How can a small protein cover a surface where greasy side chains lie among charged ones? This site on a TetR/AcrR family transcriptional regulator from Desulfovibrio poses that problem: burying nonpolar groups is favorable, but burying a charge without a partner is costly. Nothing here is measured, and every statement about binding is drawn from computed structures.

Target sequence: MPRPSRKIAIMQAAARLFAAKGYNAVSVRDIAAEMELTPASLYYYFPDKETLYRQTLVMVFTGVQSAFKAPQGTTGIEKMECLIRNVVTYCCGNPIFTRLLLRELNEGLEERLHFLADSVFATLHENFIKILAQYGIRDTERIMESIESSLIGYLQLSRVSHSLRHYAGHPLTAAVIAERICAQIRRELQP

Starting minibinder, 64 residues: MSEEEYDRYERYAQEFYDMYLDYAEDGGDDDDDDSDLFLNFLYSMYVRYLERIAAYRRERRRRR

The two are predicted to dock like this:
């Protein structure tokens, strides 16, 4: 069984704590205690909390690229829909990823959000657009914007959807979310 | 790109390169595909910022 590097293991512990409590409520001491390290030992790997957090976010958000694997399908639209399902499934199955993403979009108003936007988000966005273009999907910038906004909206809504719909009772599972996004995109691609 | 954005991109390029080196050296008995994704992403970010820096330098020369 592969073992993560010491640096990766610290970031994985940090990701759990930051996702659960938020940036301000987590100290370097909390993360060190989780790892059974002294704070001095943790500072050997990361010079401060902001650096640890920033690198943790890069690691966590990079993980979504595993969902970009070659999707199945005959047509470009079928491949796109498979890719959307893969991304939605990843987000729904990785609550640390989703919690950190939503926290930063909602609470990260300073230099850190600028860093994420200019680096990780821009690169993931461009990589996804290139993949859509390879599938022959037209209007990729607009289509990607629609996918991104719908996904964020459904991820936020899913946190409360069971309470909002208790009489009609239809939970926003990954499969439901993916199909709703796919249906929307199919309509937008029609001439 | 502003001079301030250019300075930020140089810092980010250095940060991603340093992360790439640190992670590559800190690898243990690890052949995990997820570790390869992270390492490759770090290097691609470094390259991406270098390309932006190069584009800015070309634009600046055309304006002079």
């Amino acid at each position: 069984m592969p073992r993560p590097s010491r640096k990766i293991a610290i970031m994985q512990a940090a990701a759990r704590l930051f996702a659960a409590k938020g940036y301000n409520a987590v100290s370097v001491r909390d993360i060190a205690a989780e790892m059974e390290l002294t704070p001095a030992s943790l500072y050997y790997y990361f010079p401060d909390k902001e650096t640890l957090y920033r690198q943790t976010l890069v690691m966590v958000f990079t993980g979504v690229q595993s969902a970009f694997k070659a999707p199945q399908g005959t047509t470009g639209i079928e491949k796109m829909e498979c890719l959307i399902r893969n991304v939605v499934t990843y987000c729904c199955g990785n609550p640390i990823f989703t919690r950190l993403l939503l926290r930063e979009l909602n609470e990260g108003l300073e230099e850190r959000l600028h860093f994420l936007a200019d680096s990780v988000f821009a690169t993931l966005h461009e990589n996804f657009i290139k993949i859509l273009a390879q599938y022959g999907i037209r209007d990729t910038e607009r289509i990607m914007e629609s996918i991104e906004s719908s996904l964020i909206g459904y991820l936020q809504l899913s946190r409360v959807s069971h309470s909002l719909r208790h009489y009609a009772g239809h939970p926003l599972t990954a499969a439901v979310i993916a199909e709703r996004i796919c249906a929307q995109i199919r309509r937008e691609l029609q001439p | 790109m502003s001079e301030e954005e250019y300075d930020r991109y140089e810092r980010y390029a250095q940060e991603f390169y340093d992360m790439y080196l640190d992670y590559a050296e800190d690898g243990g008995d690890d052949d995990d595909d997820d570790s390869d994704l992270f390492l490759n992403f770090l290097y691609s970010m470094y390259v991406r910022y270098l390309e932006r820096i190069a584009a800015y330098r070309r634009e600046r020369r055309r304006r002079r």

The binder has two helices joined by a loop. The first runs from target F115 and D118, past R54 and Q55, to S5, K7 and I8. The second lies against target V58, T62 and the stretch from D118 to E126. Each design edits the running best, initially this starting sequence, and is compared with it.

Problem: What do Y12L and E15P do in the first helix?

Solution: They are predicted to weaken binding. Binder Y12 originally rests on target F115, and E15 forms a salt bridge with target R54. The edited binder cannot be placed reliably. Proline may disturb the helix, but its effect cannot be separated from the loss of the ring.

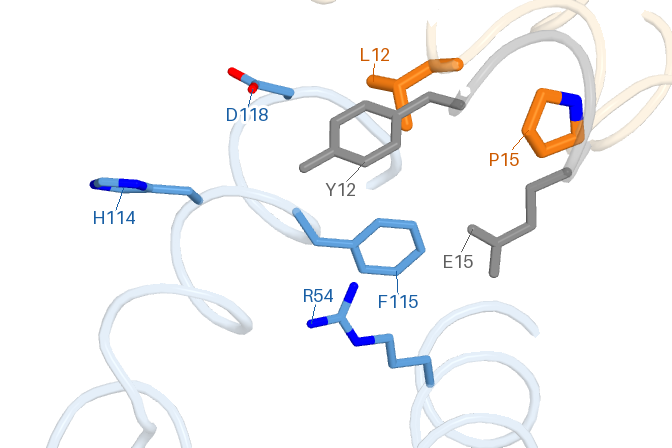
Y12L and E15P near target R54, H114, F115 and D118, with old side chains gray, new ones orange and target residues blue. Here and below, any dashes link polar atoms that lie close in one sampled model; the discussion ignores those that don't recur across predictions.

Problem: How does the binder fare with E15D, F41W and R48E?

Solution: Predicted binding weakens sharply, and no dependable pose emerges. Beforehand, E15 pairs with target R54, F41 covers target V58, T62, V120 and T123, and R48 bonds to target T123 and E126. Shorter reach, crowding by tryptophan and repulsion from E126 are all possible causes.

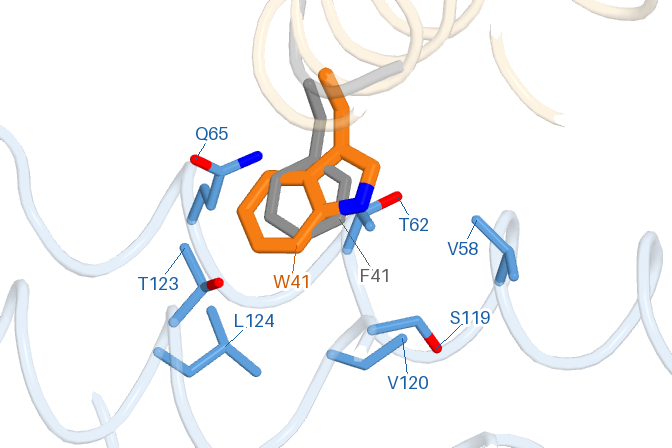
F41W among target V58, T62, V120 and T123.

Problem: What follows from G27V, near the end of the first helix?

Solution: The edit is predicted to strengthen binding and enters the running best. Glycine grazes target S5, while valine only brushes target I8, so the contacts do not explain the gain.

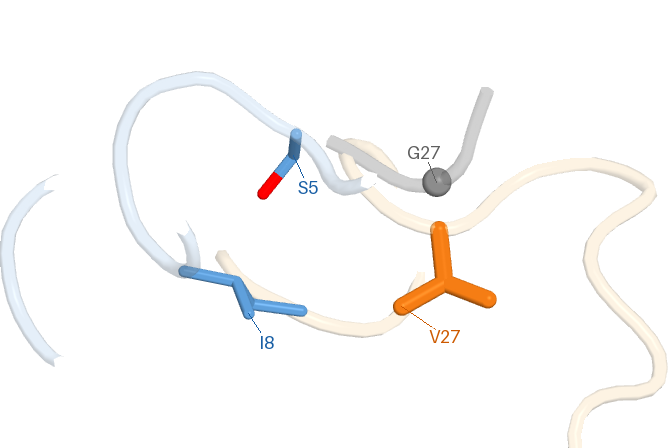
G27V beside target S5 and I8.

Problem: What happens when two tyrosines change, through Y12F and Y49L?

Solution: Binding is predicted to strengthen, and both edits are kept. Y12 in the running best touches target F115 and hydrogen-bonds to H114, whereas F12 lies against both and against target D118. L49 gives up tyrosine's hydrogen bond to target D118 and merely skims D118 and S119. Better seating of the ring at 12 may outweigh the lost bonds, though neither edit is tested alone.

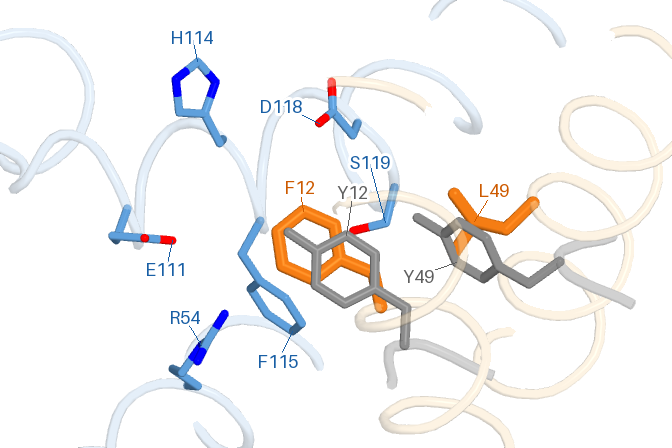
Y12F and Y49L with target H114, F115, D118 and S119.

Problem: Where do Y9N, F12I and M19V lead?

Solution: They are predicted to weaken binding greatly. Y9 previously leans on target D118, F12 on target H114, F115 and D118, and M19 on target Q55. The smaller replacements may cover too little surface, but the new pose is too uncertain to tell.

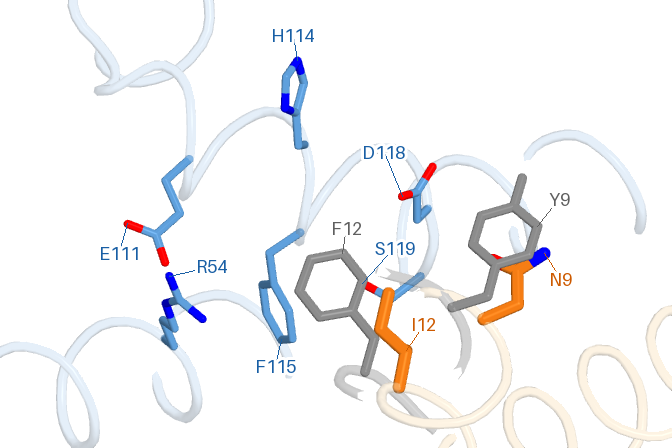
F12I and Y9N near target H114, F115 and D118.

Problem: What is the effect of Y23V with D26E?

Solution: The pair is predicted to weaken binding. Y23 spans target K7, I8, M11 and Q55, hydrogen-bonding to the last, while valine reaches only K7. E26 keeps the hydrogen bond to target S5 and adds packing and a bond to the target K7 backbone. The missing ring is therefore the likelier cause.

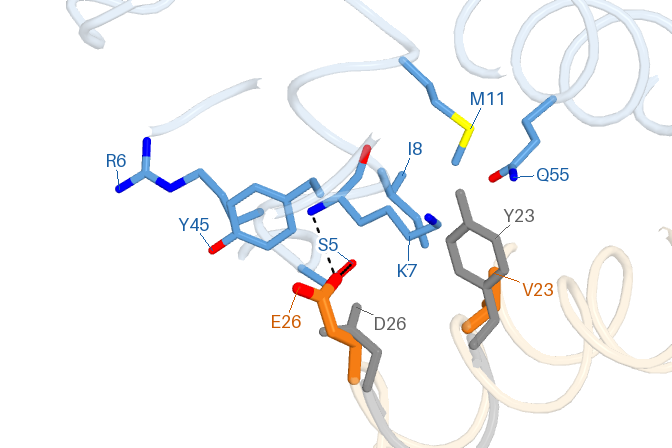
D26E and Y23V with target S5, K7, I8, M11 and Q55.

Problem: How does a larger ring fare in F12W?

Solution: Predicted binding weakens. Tryptophan still meets target H114 and F115 but loses D118. Nearby, binder R8 loses its contact with target H114 and its salt bridge to D118, although binder Y9 gains a hydrogen bond to that aspartate. The extra bulk seems to unsettle its neighbors.

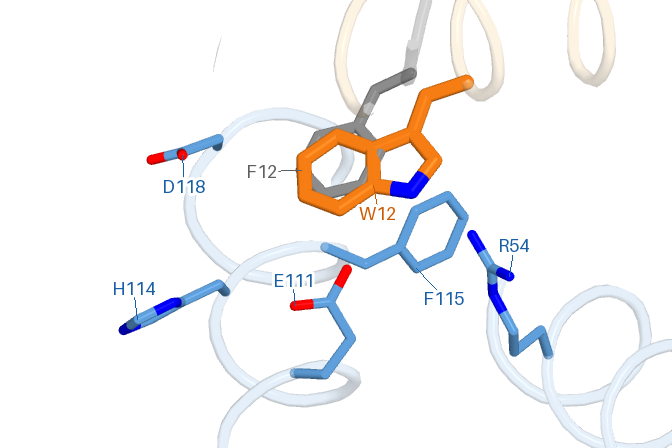
F12W against target H114, F115 and D118.

Problem: What does R8Y do, one helical turn away?

Solution: It is predicted to weaken binding severely. Arginine lies along target H114 and pairs with D118, whereas tyrosine rests on target E111. Binder F12 also loses target H114 and D118, and Y23 loses its hydrogen bond to target Q55. Binder Y9 gains a bond to D118, apparently a poor substitute for a charge pair that may position the helix.

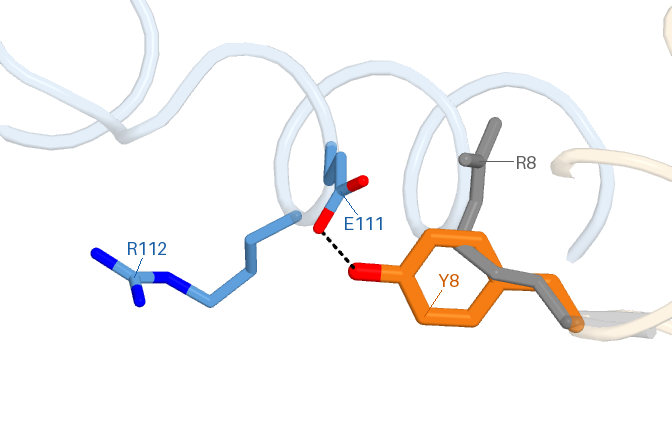
R8Y near target E111 and R112, with the old binder laid onto the new pose.

Problem: What comes of combining E5Q, M45I and R48F?

Solution: This design is predicted to strengthen binding and becomes the running best. E5 has no steady partner, but neutral Q5 hydrogen-bonds to target D118. I45 retains methionine's contacts with target S119, V120 and T123. F48 covers target A122, T123 and E126 as arginine does, without the salt bridge to E126 or the bond to the D118 backbone. Removing an acid near D118 and adding nonpolar cover could both help, but their shares are unknown.

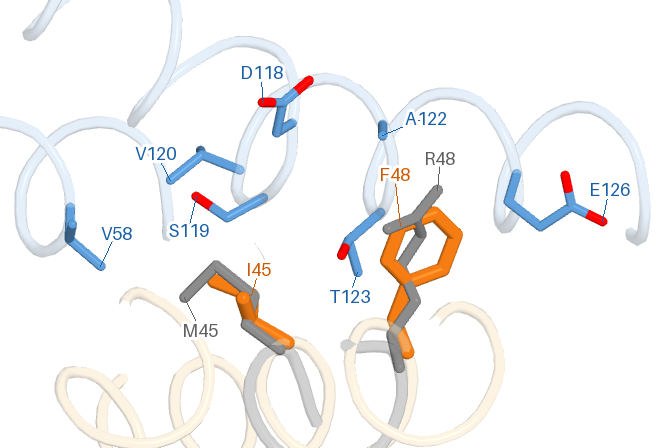
R48F and M45I with target S119, V120, A122, T123 and E126.

Problem: How do R11K, D32N and F38W turn out?

Solution: Binding is predicted to weaken markedly. K11 fails to maintain arginine's salt bridge with target E111, and loop residue N32 only grazes target P2. W38 keeps target V58 and M59 but loses M11, while binder F41 slips off V58. The lost charge pair and a poorly fitting ring may both matter.

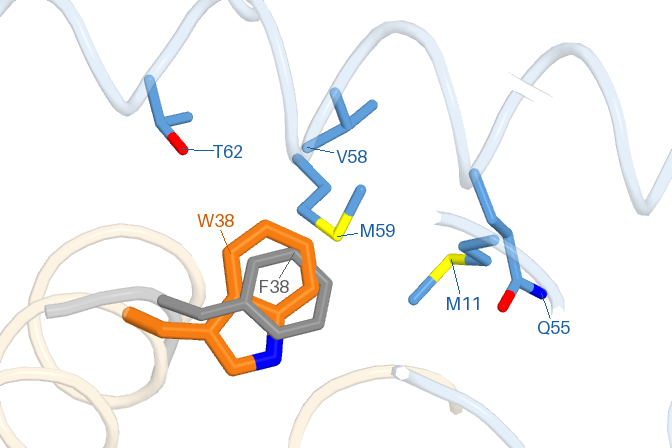
F38W among target M11, V58 and M59.

Problem: What about Y9G, E15L and F16A?

Solution: Together they are predicted to weaken binding. G9 no longer reaches target D118, and A16 gives up phenylalanine's hold on target V58, F115 and S119. L15 trades the salt bridge with target R54 for contact with F115, which probably cannot replace the missing rings.

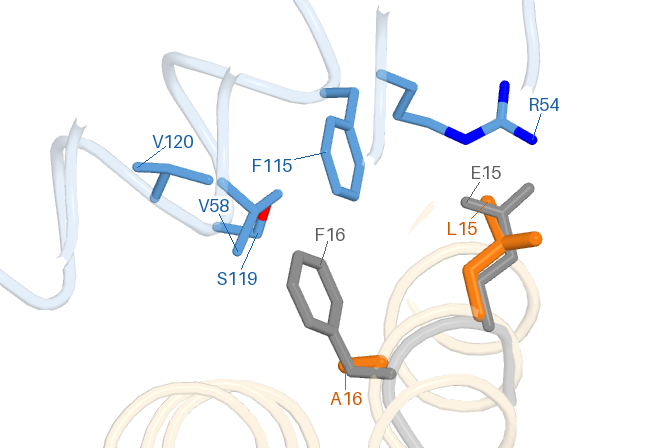
F16A and E15L near target R54, V58, F115 and S119.

Problem: What results when acids become amides in D22Q and D30Q?

Solution: Predicted binding is about the same, so the running best stays. The salt bridge from D22 to target K7 becomes a hydrogen bond, suggesting that a neutral partner can serve. Binder position 30 only skims the region around target R3 in either form.

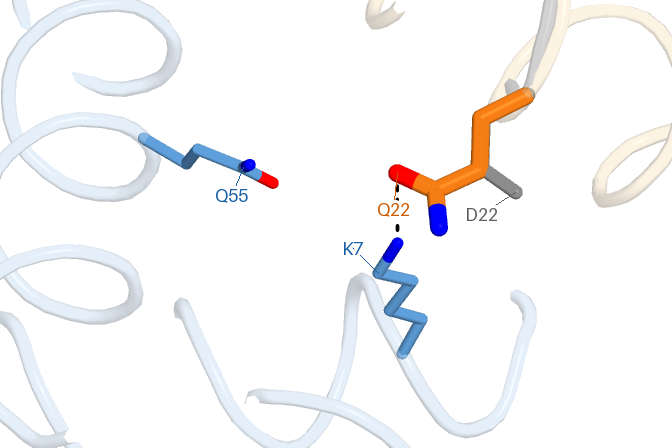
D22Q beside target K7 and Q55.

Problem: What does D26E do by itself?

Solution: It leaves predicted binding essentially unchanged and is not kept. A hydrogen bond to target S5 gives way to packing against S5 and K7, and binder R11 loses its salt bridge with target E111. This supports Y23V as the cause of the earlier pair's loss, although the running best has changed since then.

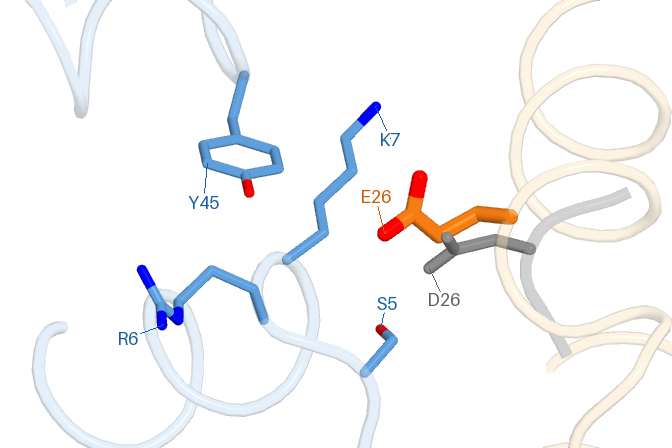
D26E beside target S5 and K7.

Problem: How does the interface respond to Q5H, R11T and F38L?

Solution: These edits are predicted to weaken binding. H5 loses the hydrogen bond to target D118, and T11 loses the salt bridge to target E111. L38 retains target V58 and M59 but, like tryptophan, misses M11. Any of these losses could contribute.

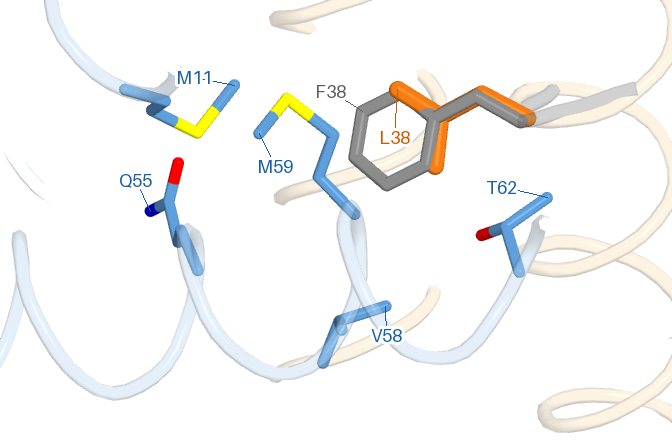
F38L among target M11, V58 and M59.

Problem: What do Y23W and I45S bring?

Solution: They are predicted to weaken binding substantially. W23 preserves most of tyrosine's contacts, including the hydrogen bond to target Q55. S45 hydrogen-bonds to target T123 but abandons the packing on S119, V120 and T123. Binder Q5, F38 and F48 also lose target D118, M11 and T123, respectively. A gap at 45, added bulk at 23 or both may shift the fit.

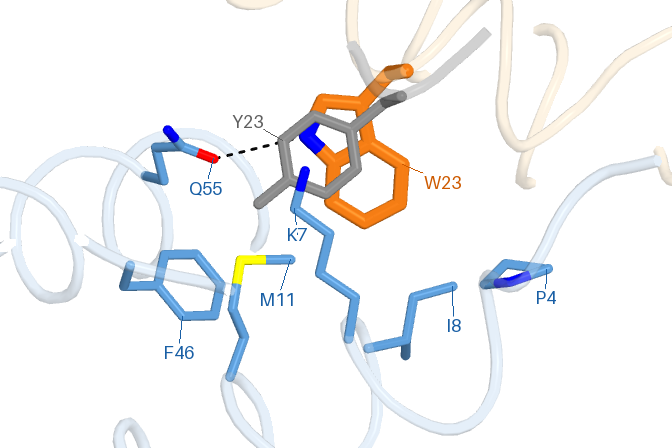
Y23W with target K7, I8, M11 and Q55.

The best design overall carries E5Q, Y12F, G27V, M45I, R48F and Y49L. It is predicted to bind far more strongly than the start, and its interface is modelled with confidence.

Final sequence: MSEEQYDRYERFAQEFYDMYLDYAEDVGDDDDDDSDLFLNFLYSIYVFLLERIAAYRRERRRRR

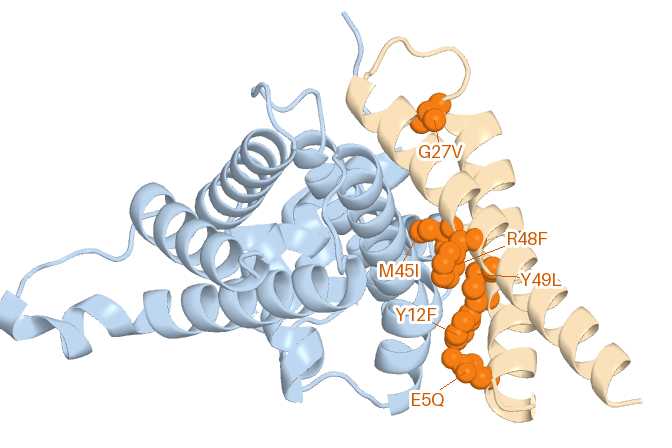
The final complex, with the target pale blue, the binder pale orange and side chains that differ from the start as orange spheres.

The predictions favor a broad aromatic and nonpolar face on the binder. On the first helix, F12 covers target H114, F115 and D118, F16 bridges target V58 and F115, and Y23 spans target K7, I8, M11 and Q55. On the second, F38 meets target M11, V58 and M59, F41 lies between target T62 and V120, and I45 and F48 flank target T123. Valine is preferred to glycine at binder position 27, for unclear reasons.

Around that face, they favor polar partners, most clearly binder R8 for target D118, accompanied by Q5. Binder R11 and E15 pair with target E111 and R54, though their separate worth is untested, while positions 22 and 26 tolerate similar polar side chains.

The predictions argue directly against tryptophan at binder position 12 and tyrosine at 8. From combined edits, and so less certainly, they also discourage proline within the first helix, resizing F38 or F41, and small side chains at 9, 12, 16, 23 or 45.